Scientist: The target is a GNAT family acetyltransferase from Youngiibacter, possibly one domain of it: MDASGISLCREVGFDDAMCIADWLEDPEVRMHLNEMEGISETIREKAFNCRLPSYTPLFSSRGRFFVIRLDGNAIGYANLLQKGTAHEVVIVIGRKDLWGKGYGRNALNRLLFHAFLDIRTEKVLAKIKSRNIRSLNLFKHIGFRECQPGEETVCLTMDLSGFMKKAA

The starting minibinder is: MSEEVREAIEELARIAQAGDKKEARELIARVQRMRAEASDPSDAERLRRIIALLMPFLEGGPVSEREFFDLVRGR

Folding the sequences together gives this model.
Amino acid sequence: MDASGISLCREVGFDDAMCIADWLEDPEVRMHLNEMEGISETIREKAFNCRLPSYTPLFSSRGRFFVIRLDGNAIGYANLLQKGTAHEVVIVIGRKDLWGKGYGRNALNRLLFHAFLDIRTEKVLAKIKSRNIRSLNLFKHIGFRECQPGEETVCLTMDLSGFMKKAA
Amino acid sequence: MSEEVREAIEELARIAQAGDKKEARELIARVQRMRAEASDPSDAERLRRIIALLMPFLEGGPVSEREFFDLVRGR
């Protein structure tokens, strides 16, 4: 798992915010997401009225947010949303030409490190549409286990023990 | 890797997850004793890395992501 060049960055600049808005408006990206209400509209609205000195507070207000970068270029984003003693992970590779190349797997492993050893969450949850076979396979390969079957959405979980078993 | 070293790595992760500095100091002391007795250079290096990961943690700093993955992957 040596996808070098991947980094998770907390700061969100103007160009990052525009990329994220573009991805959230792309039907091929959106079809795999569960809920993305209002973020793209809010970004566009702020940009229309005036350019902010930082967009980080806009994205981090609901959780710990990361821009996923490959060699400095934004390729996606991730969020860890607190749900009691657990955190729900959302991870998006917005660059469709980069799907299936291991970048999501690398980012997810690094995000799990932050969740367990920095945030100190008890477990991580993922809610993935049942038709999104690629993401389901990715999360199960990383070590997530199905906790709740569903017709439209599968709930997966992982704890520290599972993370440690697969991190090697 | 010896079972004792594997157990120490797993304990490091639990300690970091819990934020438990008292347990971190106890693990460092145990790992230092293990280092004194280690004959396998690979195990000795892993034991050194466990201490290196825990020292900033005792000072309120983060556990290093890079050093953590290097440790668990044997790099």

Colleague: All structures and binding effects here are computed; none is measured.

Scientist: Will the target be bound less tightly after Ala13Gly in the binder?

Colleague: Yes, less tightly, by prediction. Ala13, in the binder's first helix, rests against the target's Leu160 and Met164, whereas glycine only grazes them and Leu117. Losing the methyl group probably loosens this hydrophobic fit. Elsewhere some contacts form, but the hydrogen bonds from binder Ala16 to target Arg120 and from binder Arg73 to target Ala167 disappear. The starting design remains our reference.

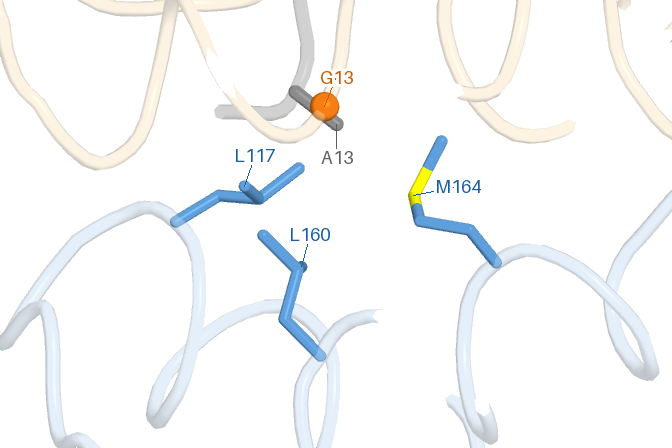
Ala13Gly near target Leu117, Leu160 and Met164, with the old side chain gray, the new one orange and target residues blue. Only one of the repeated predictions is pictured each time, with dashes for its possible hydrogen bonds; the text goes by what most predictions agree on, which may be fewer bonds.

Scientist: Claim: the Arg73Trp mutant is a better binder than the reference. Agree or disagree?

Colleague: Disagree; it is predicted to bind far worse. Arg73, in the binder's tail, hydrogen-bonds to the backbone of target Ala167 and touches Ala168. Tryptophan lies against Asn109 and Ala167 without that bond, and binder Glu65 loses its hydrogen bond to target His114. The ring's contacts apparently cannot replace these polar ones.

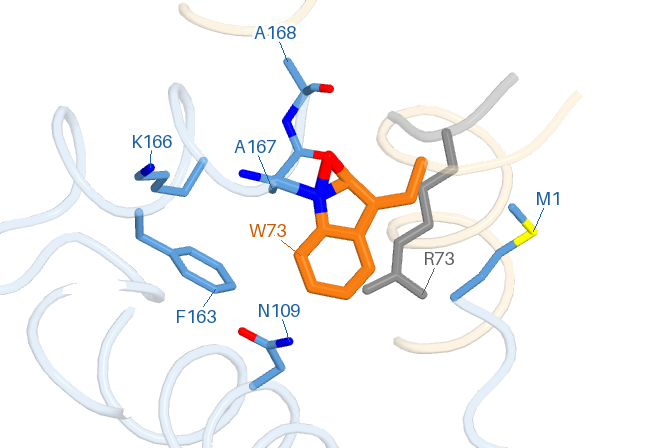
Arg73Trp with target Asn109, Ala167 and Ala168.

Scientist: Is the mutant with Phe57Pro, Glu65Gln and Phe68Trp a stronger binder than the reference?

Colleague: No, far weaker in the prediction, with no reliable placement on the target. In the reference, Phe57 in helix 3 just brushes target Arg120. In helix 4, Glu65 forms a salt bridge with target Arg110, and Phe68 nestles among target Phe113, Leu117, Phe163 and Met164. Proline could disturb a helix, glutamine removes the charge and tryptophan could crowd the hydrophobic patch, but this mutant cannot separate those effects.

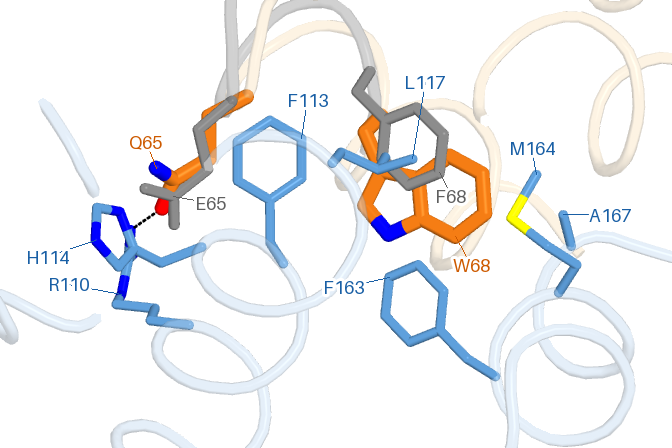
Phe68Trp and Glu65Gln with target Arg110, Phe113, Leu117 and Phe163.

Scientist: What consequence do Glu65Asn, Phe69Tyr and Arg75His together have for binding?

Colleague: Predicted binding becomes much weaker, and the arrangement of the complex is uncertain. Asparagine cannot reproduce Glu65's salt bridge. Tyrosine adds a hydroxyl where Phe69, in helix 4, meets target Phe113 and Phe163. Histidine, shorter and mostly neutral, is a poor substitute for the terminal Arg75, which pairs with target Asp2. Any of these might contribute.

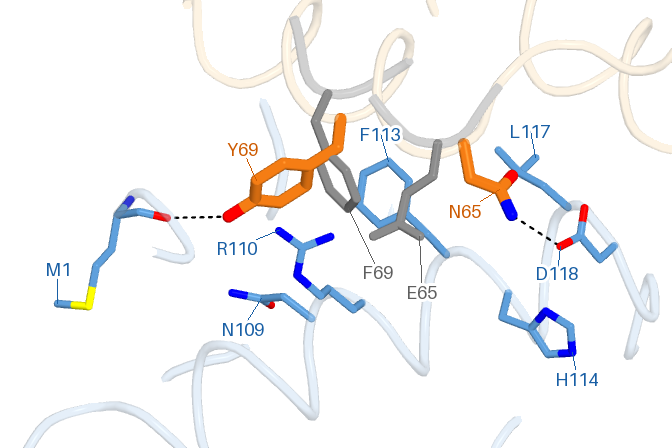
Phe69Tyr and Glu65Asn with target Asn109, Arg110, Phe113 and His114.

Scientist: Will the target be bound less tightly after Phe69Val?

Colleague: Yes, much less tightly, according to the model, which finds no dependable binding position. Valine is still hydrophobic, but probably too short to reach target Phe113 and Phe163 as the ring does. Its branched side chain also suits a helix less well.

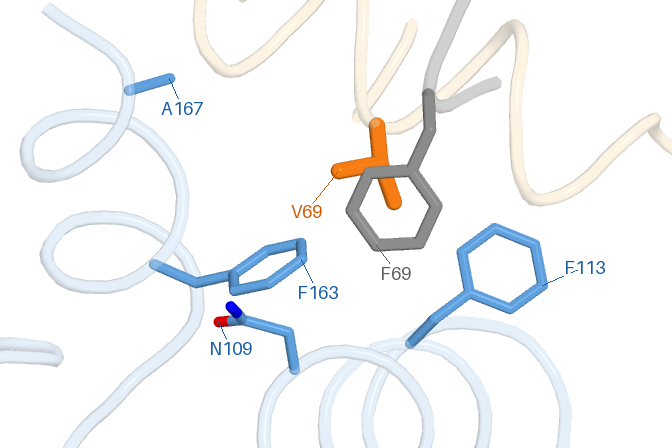
Phe69Val with target Asn109, Phe113 and Phe163.

Scientist: Claim: combining Ala16Tyr, Ala18Glu and Gly19Trp makes a better binder than the reference. Agree or disagree?

Colleague: Disagree; it is expected to bind far worse, and cannot be placed with confidence. These residues end helix 1 and begin the next loop. Ala16's backbone hydrogen-bonds to target Arg120, which Ala18 and Gly19 only skim. Larger side chains may crowd this corner, or the turn may need glycine's flexibility. No single mutation can be blamed.

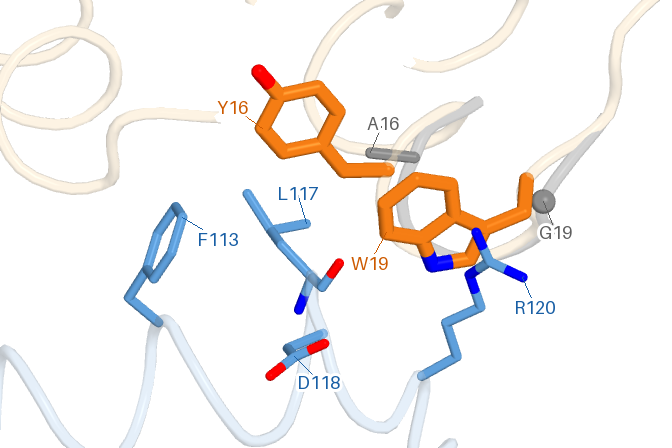
Gly19Trp and Ala16Tyr laid onto the earlier design's pose, near target Leu117, Asp118 and Arg120.

Scientist: Is the Ala13Trp mutant a stronger binder than the reference?

Colleague: No, it is predicted to be far weaker, with no convincing complex. Although target Leu160 and Met164 offer a hydrophobic surface, alanine already reaches it. Tryptophan's double ring probably has no room between that surface and helix 1.

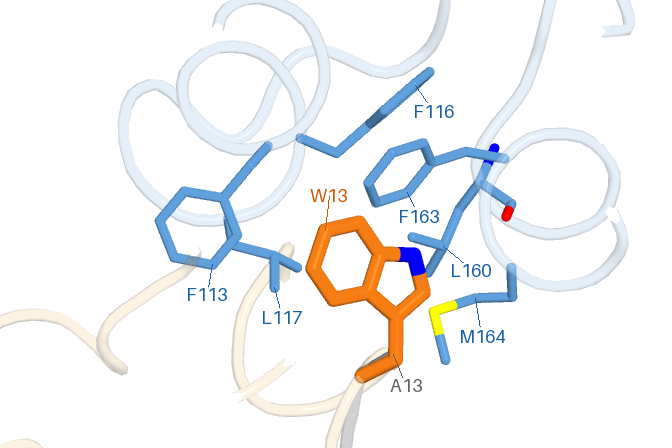
Ala13Trp laid onto the earlier design's pose, near target Leu117, Leu160 and Met164.

Scientist: What consequence do Ile9Phe, Val63Leu and Glu65Trp have for binding?

Colleague: Computed binding becomes far weaker, and the binder's position is unresolved. Ile9 in helix 1 has only a glancing contact with target Met164, while Val63, in the loop before helix 4, leans on target Phe113. Both grow, and tryptophan removes the charge facing target Arg110. Crowding and the missing salt bridge are both plausible causes.

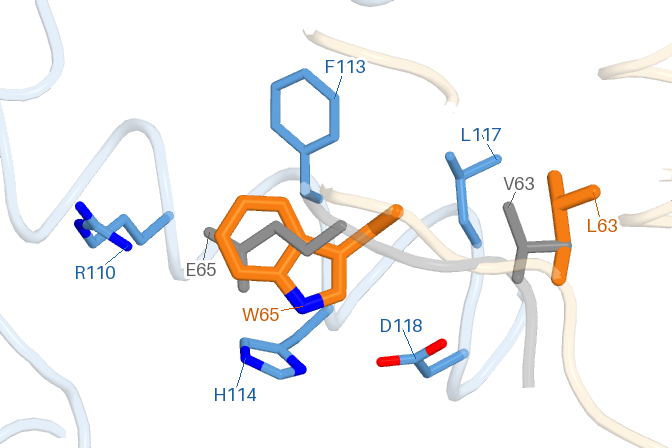
Glu65Trp and Val63Leu with target Arg110, Phe113, His114 and Leu117.

Scientist: Will the target be bound less tightly after Arg75Phe?

Colleague: Yes, the prediction is looser binding. The binder's last residue trades its salt bridge with target Asp2 for a nonpolar contact with Ala168. Meanwhile, binder Arg73 loses its hold on target Ala167 and Ala168. The ring seems to gain less than the tail gives up.

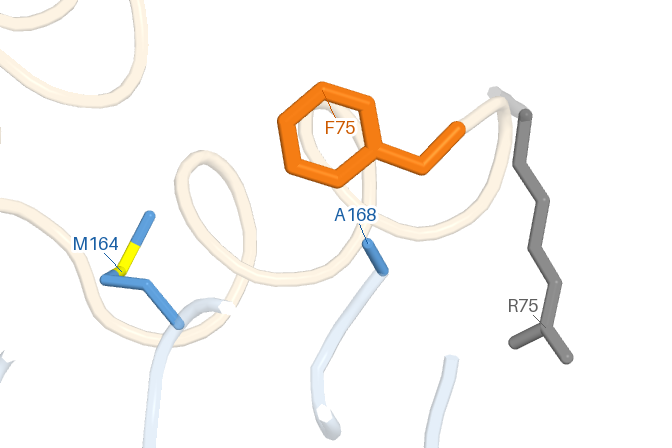
Arg75Phe, with the old binder laid onto the new pose, near target Met164 and Ala168.

Scientist: Claim: Phe57Pro alone makes a better binder than the reference. Agree or disagree?

Colleague: Disagree; modelled binding is far worse. Phe57 hardly reaches target Arg120 and proline makes no consistent contact, so that local loss explains little. Proline may distort helix 3 and disturb the binding face indirectly. Despite some new contacts elsewhere, the hydrogen bonds from binder Ala16 to target Arg120 and binder Glu65 to target His114 are lost.

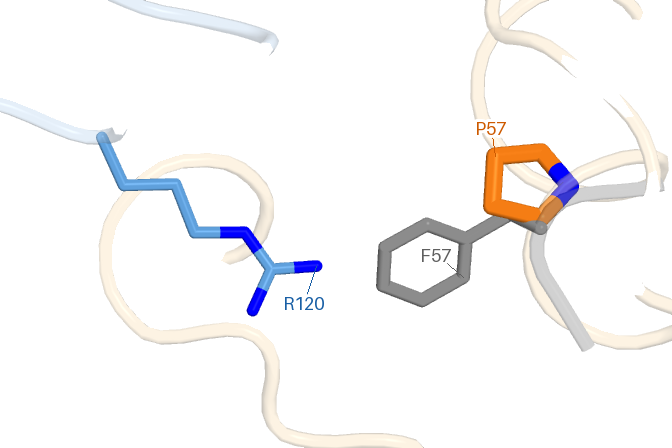
Phe57Pro with target Arg120.

Scientist: Is the mutant with Arg14Ile, Ala18Gly and Arg73Val a stronger binder than the reference?

Colleague: No, much weaker by prediction, without a trustworthy binding arrangement. In helix 1, Arg14 and Ala18 lie at the fringe of the interface, near target Leu160 and Arg120 respectively. Valine cannot make Arg73's side-chain hydrogen bond to target Ala167. That fits the Arg73Trp result, though the other mutations could also matter by destabilizing the helix.

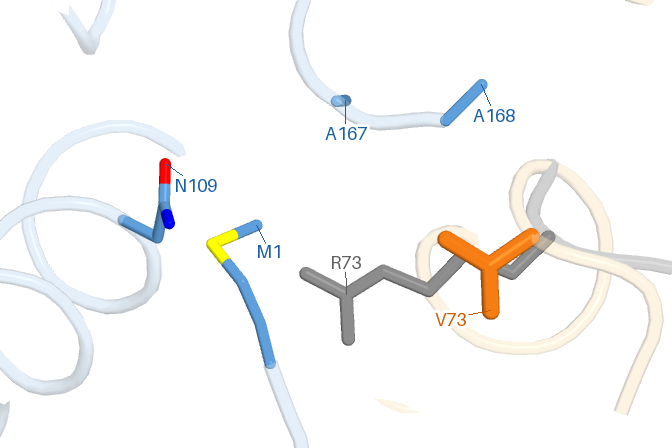
Arg73Val laid onto the earlier design's pose, near target Asn109, Ala167 and Ala168.

Scientist: What consequence does Ala13Gln have for binding?

Colleague: Binding is expected to become much weaker, and no clear complex emerges. Glutamine brings a longer, polar side chain to where alanine meets target Leu160 and Met164. Taken with tryptophan, this suggests that the position has little room for anything larger than alanine.

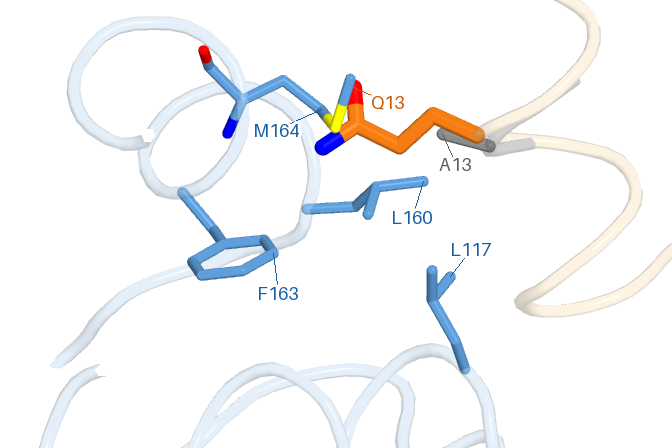
Ala13Gln laid onto the earlier design's pose, near target Leu117, Leu160 and Met164.

Scientist: Will the target be bound less tightly after Glu65Ala?

Colleague: Yes, far less tightly in the model, which can no longer place the binder reliably. Glutamate pairs with target Arg110, hydrogen-bonds to His114 and lies against Phe113. Alanine has neither the charge nor the reach. Every replacement of Glu65 so far has fared badly, and this one shows that changing it alone is enough.

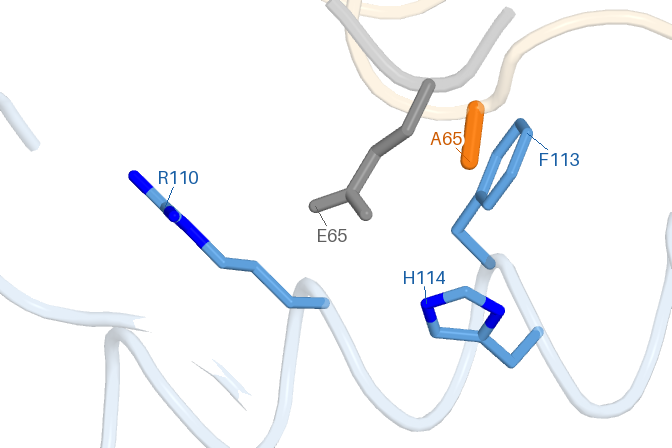
Glu65Ala with target Arg110, Phe113 and His114.

Scientist: Claim: the Gln17Ala mutant is a better binder than the reference. Agree or disagree?

Colleague: Disagree; it is predicted to bind worse. Gln17, near the end of helix 1, hydrogen-bonds to the backbone of target Thr121 and rests against Leu160. Alanine makes only faint contacts there, and binder Ala13 also loses its fit against Leu160. The amide probably helps hold this end of the helix in place.

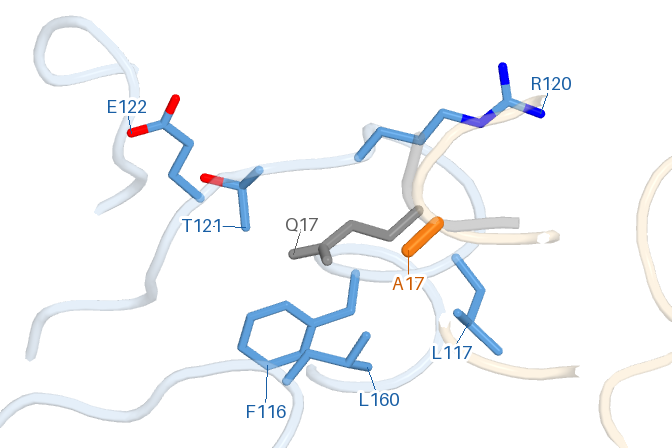
Gln17Ala with target Phe116, Arg120, Thr121 and Leu160.

Scientist: Is the Gln17Asn mutant a stronger binder than the reference?

Colleague: Yes, stronger, as predicted. Asparagine keeps the hydrogen bond to target Thr121 and the contact with Leu160, and adds a hydrogen bond to the backbone of Phe116. Being one carbon shorter, it seems to hold its amide where both backbone sites are in reach. This mutant becomes the reference.

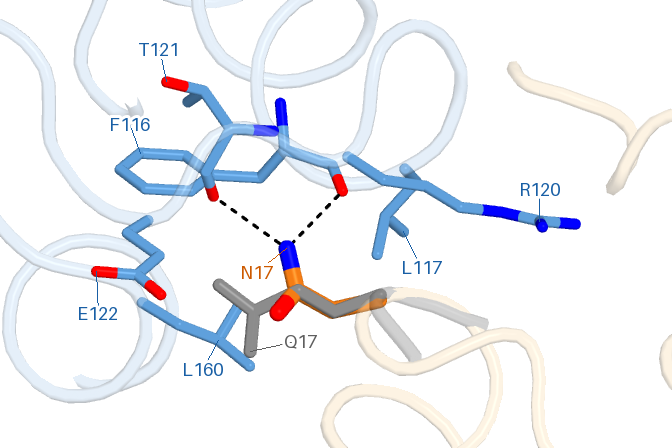
Gln17Asn with target Phe116, Thr121 and Leu160.

Scientist: What consequence does adding Met1Lys, Ala13Gly and Val72Thr have for binding?

Colleague: Predicted binding becomes stronger, and the binder shifts on the target. Binder residue 1 makes no lasting contact as methionine or lysine, and Gly13 again only grazes the surface. In helix 4, Thr72 keeps valine's contact with target Ala167 and gains a hydrogen bond to target Met1, although this joins the two backbones and does not use threonine's hydroxyl.

In helix 1, Arg6 and Ile9 now meet target Ala168, and Glu10 meets Met164. Binder Glu65 lies less closely against target Arg110 but keeps the salt bridge, while Phe69 leaves target Phe163. Ala13Gly was unfavorable alone in the starting design, so it may suit the shifted position or simply be outweighed. No single mutation can take the credit, and all are carried forward.

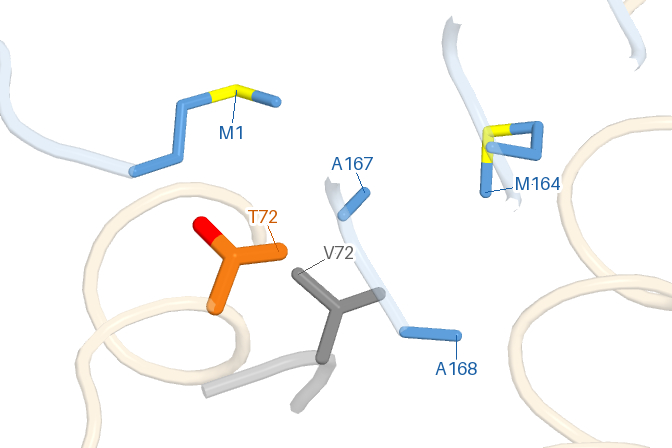
Val72Thr with target Met1, Met164, Ala167 and Ala168.

Scientist: Which design comes out best overall?

Colleague: That one, with Met1Lys, Ala13Gly, Gln17Asn and Val72Thr. It is predicted to bind better than the start, with a confidently modelled interface: KSEEVREAIEELGRIANAGDKKEARELIARVQRMRAEASDPSDAERLRRIIALLMPFLEGGPVSEREFFDLTRGR

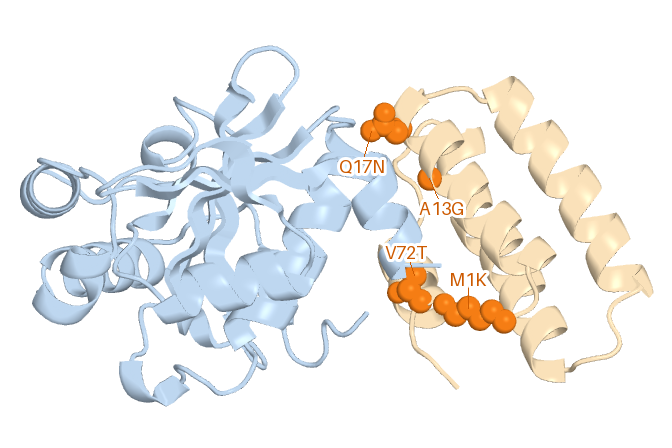
The whole final complex, with the target pale blue, the binder pale orange and side chains that differ from the start as orange spheres.

Scientist: What does this target want from a binder?

Colleague: The predictions favor a hydrophobic center with well-placed polar groups around it. Binder Phe68 and Phe69, helped by Val63, cover the target's surface around Phe113, with Phe68 extending to Leu117, Phe163 and Met164. The evidence for a large ring is clearest at 69, since 68 changes only alongside other mutations. Position 65 favors glutamate opposite target Arg110, and 17 favors asparagine's short amide for the backbones of target Phe116 and Thr121. Position 13 should stay small, and threonine at 72 fits beside target Ala167 in the final combination.

The predictions argue against bulk at 13, alanine at 17 or 65, valine at 69 and proline at 57. They also disfavor aromatic replacements for Arg73 and Arg75, at least in the starting design, as neither is among the main contacts of the final one.